Engineer: The target is a stress protein from Lachnospiraceae, possibly one domain of it: MLKHIVMWNIKKEVKDVEKVKREAKEAIEGLYGKVPAIQKITFVTETLPSSNMDVAVIAEVKDEEALKAYATHPLHVEAGEKFIRPFMENRSCIDFFY

The starting binder is a nanobody, numbered sequentially along its chain: DVQLQESGGGLVQAGGSLRLSCAASGSLDSGFVLGWWRQAPGKEREFVARIGLGDDIYLADSVKGRFTISIDSAENTLALQMNRLKPEDTAVYYCFATYYNDYWGQGTQVTVSS

Computed backbone of the complex, before any changes:
Amino acid sequence: MLKHIVMWNIKKEVKDVEKVKREAKEAIEGLYGKVPAIQKITFVTETLPSSNMDVAVIAEVKDEEALKAYATHPLHVEAGEKFIRPFMENRSCIDFFY
Amino acid sequence: DVQLQESGGGLVQAGGSLRLSCAASGSLDSGFVLGWWRQAPGKEREFVARIGLGDDIYLADSVKGRFTISIDSAENTLALQMNRLKPEDTAVYYCFATYYNDYWGQGTQVTVSS
Repeated sequence: MLKHIVMWNIKKEVKDVEKVKREAKEAIEGLYGKVPAIQKITFVTETLPSSNMDVAVIAEVKDEEALKAYATHPLHVEAGEKFIRPFMENRSCIDFFY
Repeated sequence: DVQLQESGGGLVQAGGSLRLSCAASGSLDSGFVLGWWRQAPGKEREFVARIGLGDDIYLADSVKGRFTISIDSAENTLALQMNRLKPEDTAVYYCFATYYNDYWGQGTQVTVSS
């Protein structure tokens, strides 16, 4: 199994941070069952004060081939265009087998 | 690692055309989703066009019928042909590529005068 974890900050210019978080969470978690490569997906919006990142996605896929299928899937691409890339910055990513 | 550099921006009158090019420091293979974004002063960065896996092309509604996106494999460049330009197309245009990581170009200014 492969974990794909991506973290972002929300841009300072964003006025309605809670709306951005909610809509991103709904869009990203809603890919489950629509993008066949996704074994499990969670979009984190509630963080502790020790965090220096605002949001994260934690996706589980079978292997590197499945990760490619997830990353390039039209529904995933569209969700990123609408709900992530306009509002997020400081993207950091870690991928690993477990 | 991919480095992206845009060219072809400039000043053009409304109704005119421009062709933007994006040179990449590595091969633009079929694994990447390739595209163009733009940002006007005081606005959020917005999607313009992409080519996805399997040459799936999608254009924003505001540019459909006017803009064309393409890849020149021989020159390893991504192109955006912009026709019938309008003042609202004025923005900095960014080349964008994503696979597992996002890569952005530095941007090229497009200014459309009335």

Where do they meet?

Analyst: The site combines a helical stretch of the target, including L67, K68, T72, V77 and E81, with loop residues R85, F87 and R91. All three of the nanobody's CDR loops touch it, as do framework residues such as W37 and F47. Every structure here, and every gain, loss or tie, is a computational estimate rather than a measurement. Each candidate is compared with the template, the best design so far.

Engineer: Would L53V+F96W+D102E be predicted to bind less well than the starting design?

Analyst: No, far better, and it becomes the template. In CDR3, binder D102 forms a salt bridge with target R85, whereas the longer E102 bridges both R85 and R91. W96 lies against target R85 as F96 does, and V53 in CDR2 keeps the contact with target T72. Binder Y100 loses its backbone hydrogen bond to R91 but gains contact with target E64, and binder W104 joins the packing on R85. Fuller engagement of the two arginines may explain the gain, though no single substitution can be credited.

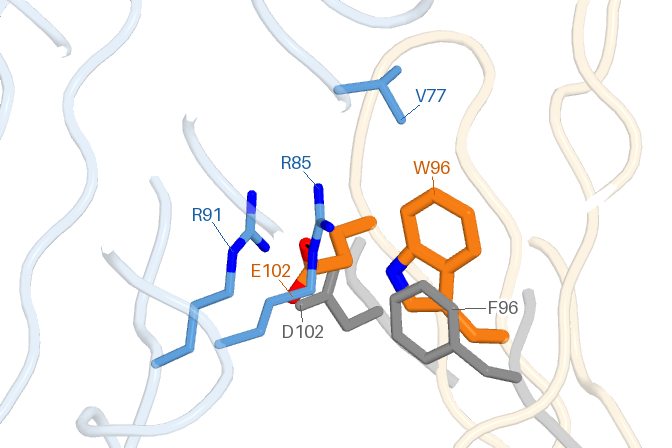
D102E and F96W beside target V77, R85 and R91, with old side chains gray, new ones orange and target residues blue. Dashes in these pictures mark polar contacts in a single prediction; some don't hold up in repeat predictions, and the text doesn't count them.

Engineer: What consequence does V33W+R50S+Y99T have for predicted binding?

Analyst: It becomes far weaker, with no reliable bound arrangement. In the template, V33 in CDR1 rests on target T72 and V77, R50 in CDR2 pairs with target E81, and Y99 in CDR3 hydrogen-bonds to target K68. Crowding at 33, lost charge at 50 or a shortened side chain at 99 could each be responsible.

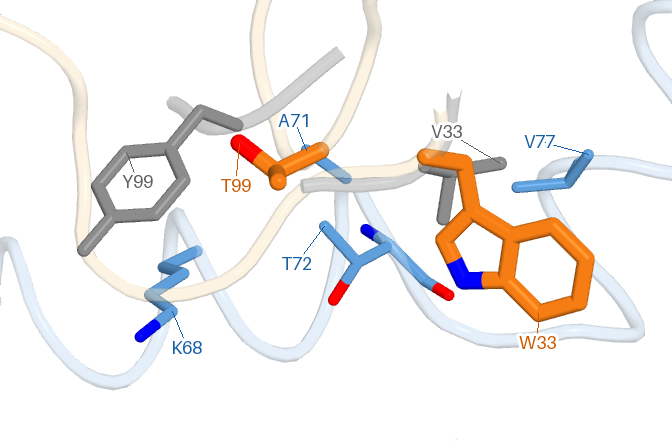
V33W and Y99T overlaid on the template's pose, near target K68, A71, T72 and V77.

Engineer: Help me understand how V33I+T98D+E102D affects recognition.

Analyst: Predicted recognition suffers badly, and the binder has no convincing placement. I33 adds bulk where valine meets target T72 and V77. D98 puts a charge where CDR3's threonine grazes the uncharged target A71 and T72, and D102 shortens the side chain that bridges target R85 and R91. Their effects can't be separated.

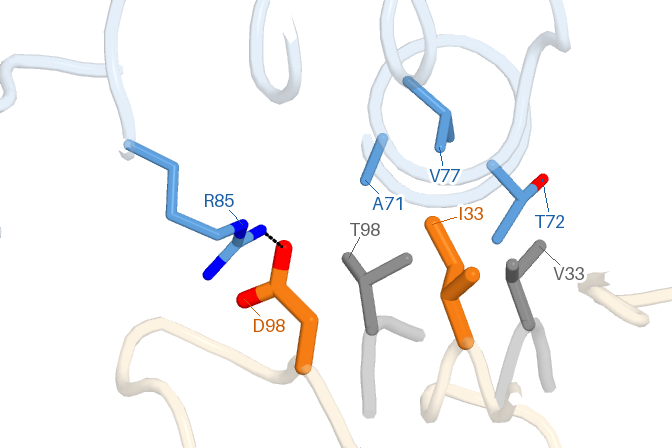
V33I and T98D with target A71, T72, V77 and R85.

Engineer: Describe the change in predicted affinity from G31Q+V33L+Y99N.

Analyst: It falls steeply, leaving the pose uncertain. Binder G31, in CDR1, only brushes target K68 and T72, and glutamine may not suit the space or the loop's shape. Leucine reshapes the contact with target T72 and V77, while asparagine removes the ring lying on K68. Any of these might be costly.

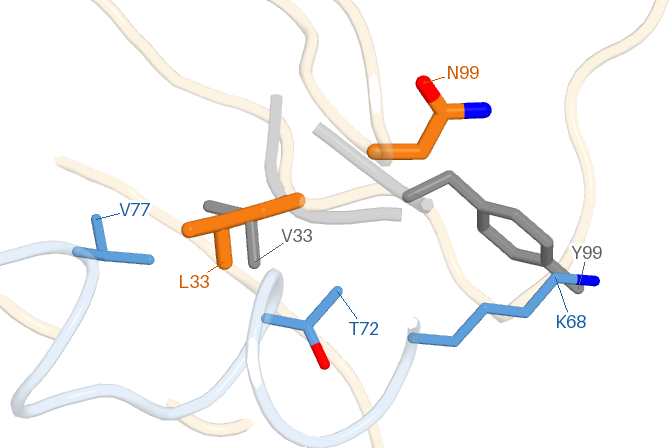
V33L and Y99N with target K68, T72 and V77.

Engineer: Would swapping the template for R50K+Y100K improve our hit?

Analyst: No, a large setback is predicted, without a dependable pose. Lysine keeps the charge of binder R50 but changes the group offered to target E81. At 100, it replaces a ring that covers target E64, L67 and K68. Either change could be at fault.

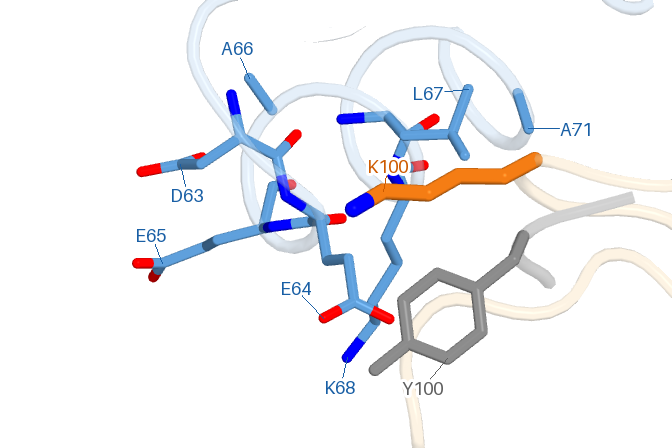
Y100K overlaid on the template's pose, near target E64, L67 and K68.

Engineer: Would Y100R alone bind less well than the template?

Analyst: Yes, far less well in the prediction, which finds no settled pose. Arginine could in principle pair with target E64, but it also brings positive charge toward target K68 and gives up the aromatic ring against L67. I infer that this patch favors tyrosine's broad, uncharged surface.

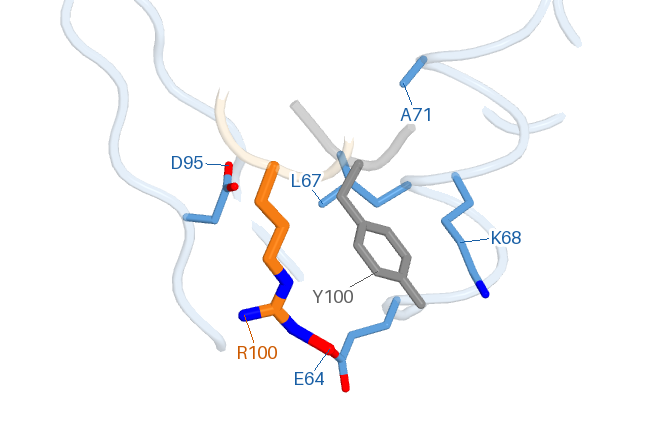
Y100R with target E64, L67, K68 and A71.

Engineer: What does W96F+T98F+Y99F do to binding?

Analyst: Modelled binding becomes much weaker, and no trustworthy complex emerges. F96 offers target R85 a smaller ring, F98 brings considerable bulk beside target A71 and T72, and F99 lacks the hydroxyl available to hydrogen-bond with target K68. Making all three CDR3 positions phenylalanine doesn't suit this surface, but the cost can't be assigned to one.

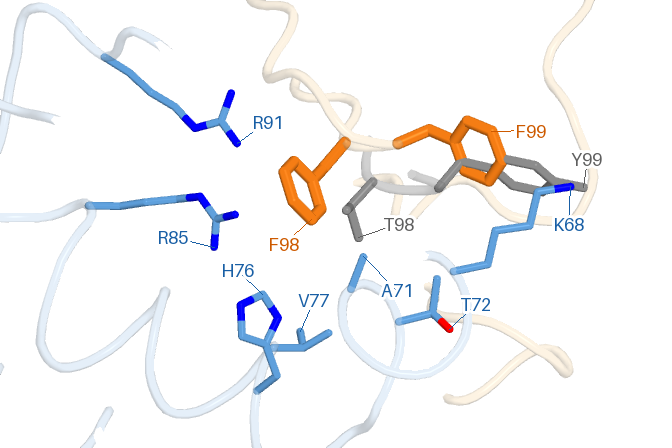
Y99F and T98F with target K68, A71, T72, V77 and R85.

Engineer: How does V53N+Y99S+Y100Q affect recognition of the target?

Analyst: It is predicted to suffer greatly, with the binder's position unresolved. Asparagine replaces the valine on target T72, and both tyrosines give way to smaller polar residues. Losing the rings over target E64, L67 and K68 is a plausible cause, although V53N may contribute.

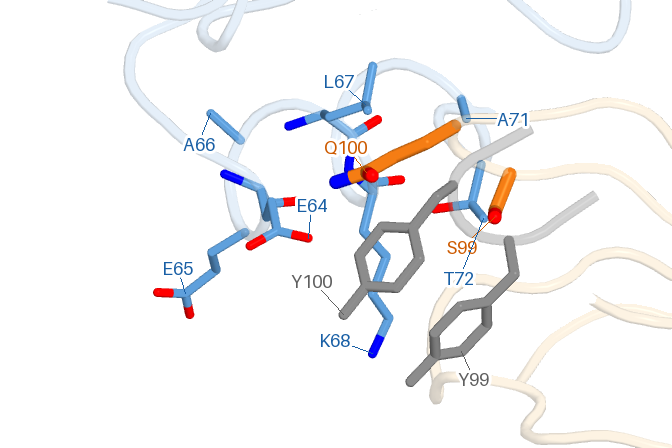
Y100Q and Y99S overlaid on the template's pose, near target E64, L67, K68 and T72.

Engineer: Describe what T98V does to predicted affinity.

Analyst: It rises, and this candidate becomes the template. Binder T98 makes only glancing contact with target A71 and T72, whereas V98 settles against both. Valine has nearly threonine's shape, with a methyl in place of the hydroxyl, so the gain probably comes from matching a small nonpolar patch on the helix.

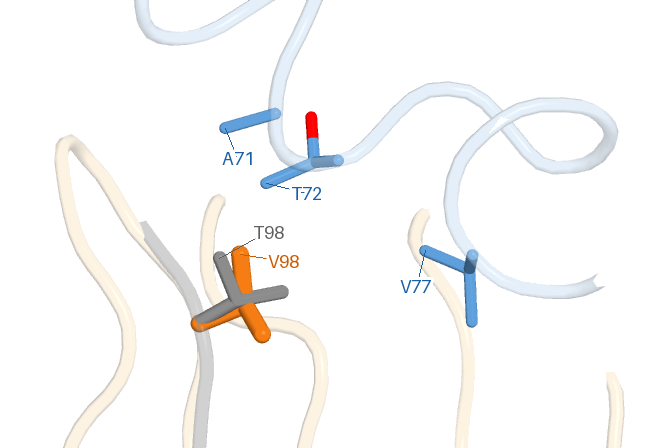
T98V with target A71, T72 and V77.

Engineer: Would moving to G31L+W96D be an improvement?

Analyst: No, it is a large predicted setback, with no credible pose. Aspartate might seem a natural partner for target R85, but it removes the broad ring that binder W96 lays against that arginine. Leucine also adds bulk at binder G31, which just skims target T72, so the loss can't be pinned on W96D.

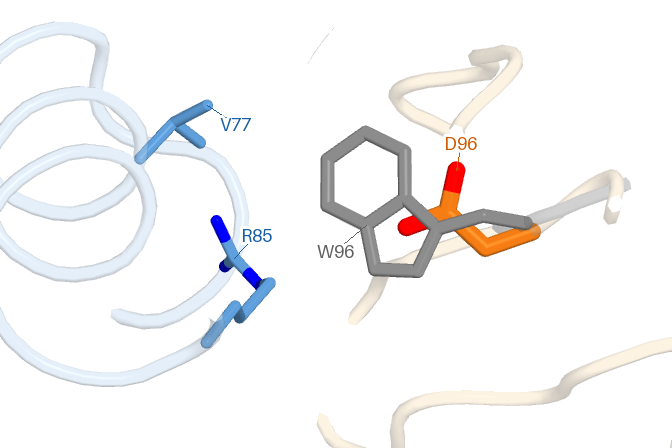
W96D overlaid on the template's pose, near target V77 and R85.

Engineer: Would V98I bind less well than the template?

Analyst: No, it is expected to bind about as well, so V98 stays. Isoleucine touches the same target residues, A71 and T72. The patch apparently tolerates an extra carbon without rewarding it.

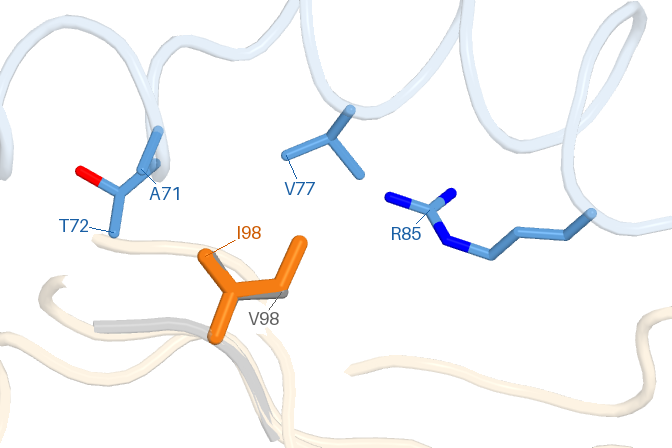
V98I with target A71, T72, V77 and R85.

Engineer: What consequence does Y99W have for binding?

Analyst: Predicted binding becomes far weaker. Tryptophan still lies against target K68, but the hydrogen bond from binder Y99 is gone. That loss may matter, as may the larger ring's fit. Being aromatic is evidently not enough here.

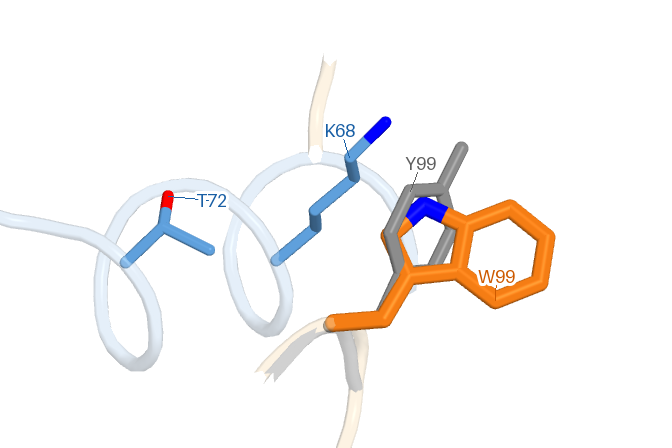
Y99W with target K68 and T72.

Engineer: Explain the effect of R50S alone on recognition.

Analyst: Computed recognition suffers severely, and the pose becomes unreliable. Binder R50 both packs against target V77 and forms a salt bridge with target E81. Serine is short and neutral, so presumably it can do neither.

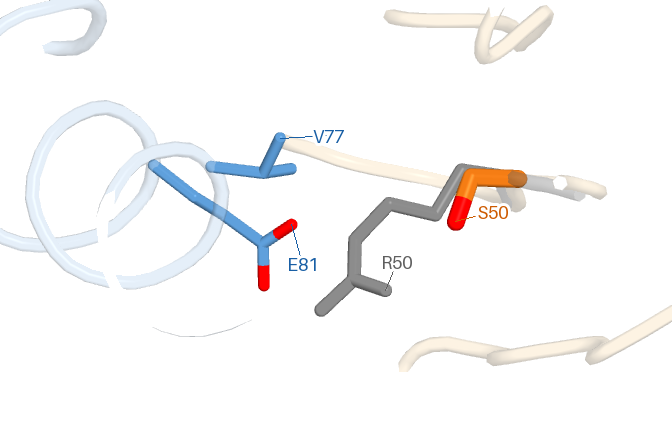
R50S overlaid on the template's pose, near target V77 and E81.

Engineer: Describe the change in predicted affinity with L34V+Y58K.

Analyst: It rises, and both substitutions enter the template. Binder Y58, in CDR2, has no steady contact with the target, but K58 forms a salt bridge with target E81, alongside that of binder R50. Position 34, in CDR1, makes no steady contact with either side chain, and binder V53 loosens its contact with target T72. The new charge pair is the likeliest explanation, though an indirect effect of L34V remains possible.

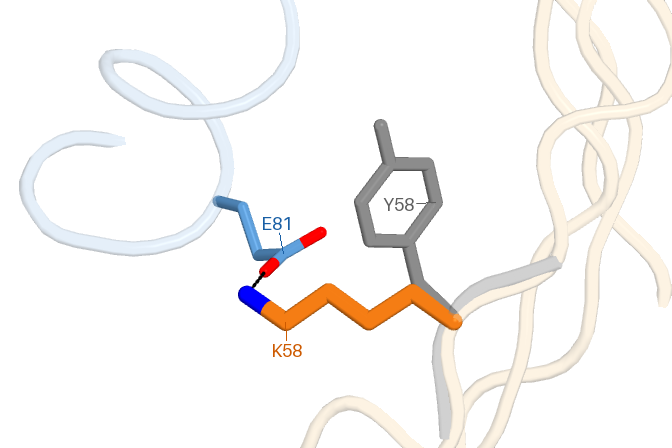
Y58K with target E81.

Engineer: Would swapping the template for V33I+Y99W improve our hit?

Analyst: No, the prediction is a large setback. Binder I33 keeps the contacts with target T72 and V77, W99 still meets target K68, and binder E102 gains packing on target R85, so the contacts don't explain the loss. Y99W is the suspect, given its earlier result alone. This template's Y99 shows no hydrogen bond to lose, which suggests the ring's fit matters too.

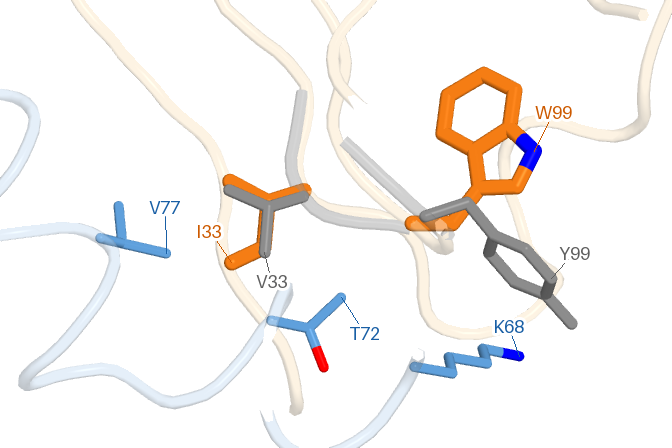
Y99W and V33I with target K68, T72 and V77.

Engineer: Would R50K alone bind less well than the template?

Analyst: Yes, it is predicted to bind far less well, with no well-defined pose. Positive charge at binder position 50 is therefore insufficient. Taken with R50S, this suggests that arginine's reach and flat guanidinium group are needed to span target V77 and pair with E81.

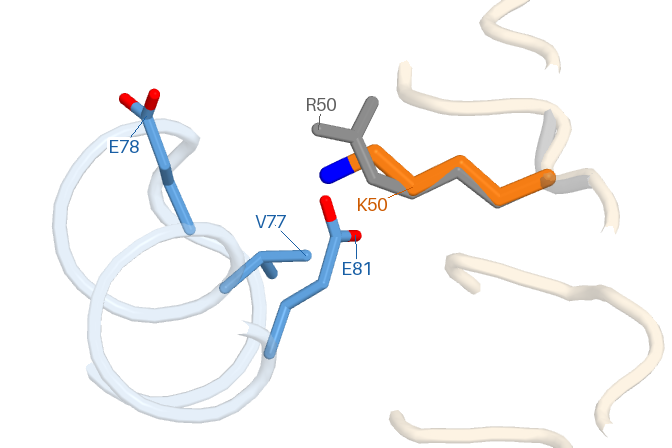
R50K overlaid on the template's pose, near target V77, E78 and E81.

Engineer: What consequence does V53L+W96F have for binding?

Analyst: Predicted binding becomes weaker, so the template stays. Both positions return to their starting residues. Binder L53 regains firm contact with target T72, while F96 still lies on target R85 and binder E102 gains packing there. The contacts alone don't account for the decline. Tryptophan's larger face may suit R85 better, but V53L could also be responsible.

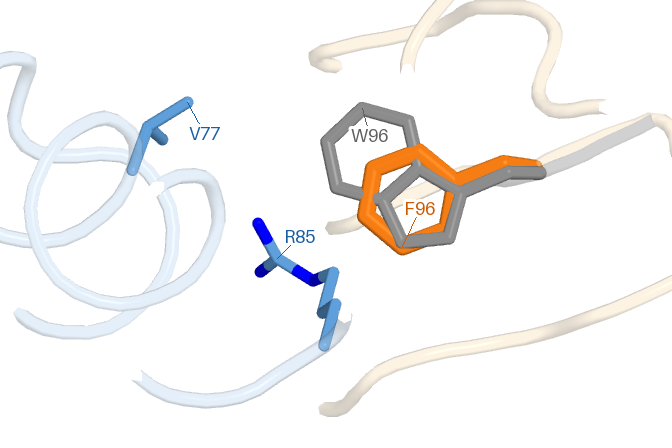
W96F with target V77 and R85.

Engineer: Which design is best overall?

Analyst: The one carrying L34V+L53V+Y58K+F96W+T98V+D102E. It is predicted to bind far better than the start, with a confidently modelled interface: DVQLQESGGGLVQAGGSLRLSCAASGSLDSGFVVGWWRQAPGKEREFVARIGVGDDIKLADSVKGRFTISIDSAENTLALQMNRLKPEDTAVYYCWAVYYNEYWGQGTQVTVSS

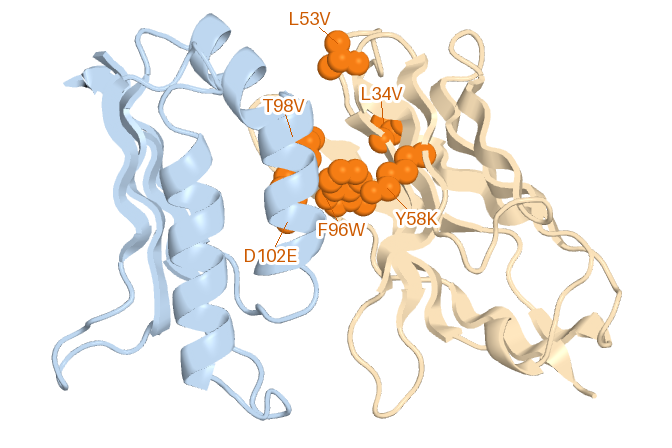
The final complex, with the target pale blue, the binder pale orange and side chains that differ from the start as orange spheres.

Engineer: What does this target want from a binder?

Analyst: The predictions favor complementary charges together with closely fitted packing. Target E81 is best met by arginine at binder position 50, probably helped by lysine at 58, with binder W37 and F47 packed alongside. Target R85 and R91 pair with glutamate at 102, while binder W96 and W104 flank R85 and binder N101 hydrogen-bonds to R91. The evidence for K58, W96 and E102 comes from combined substitutions.

Along the helical stretch, the predictions favor tyrosines at binder positions 99 and 100, over target E64, L67 and K68, and valine or isoleucine at 98, against target A71. Valine at 33 sits on target T72 and V77, and larger residues there appear only in losing combinations. The clearest things to avoid are serine or lysine at 50, tryptophan at 99 and arginine at 100, each of which alone sharply weakens predicted binding.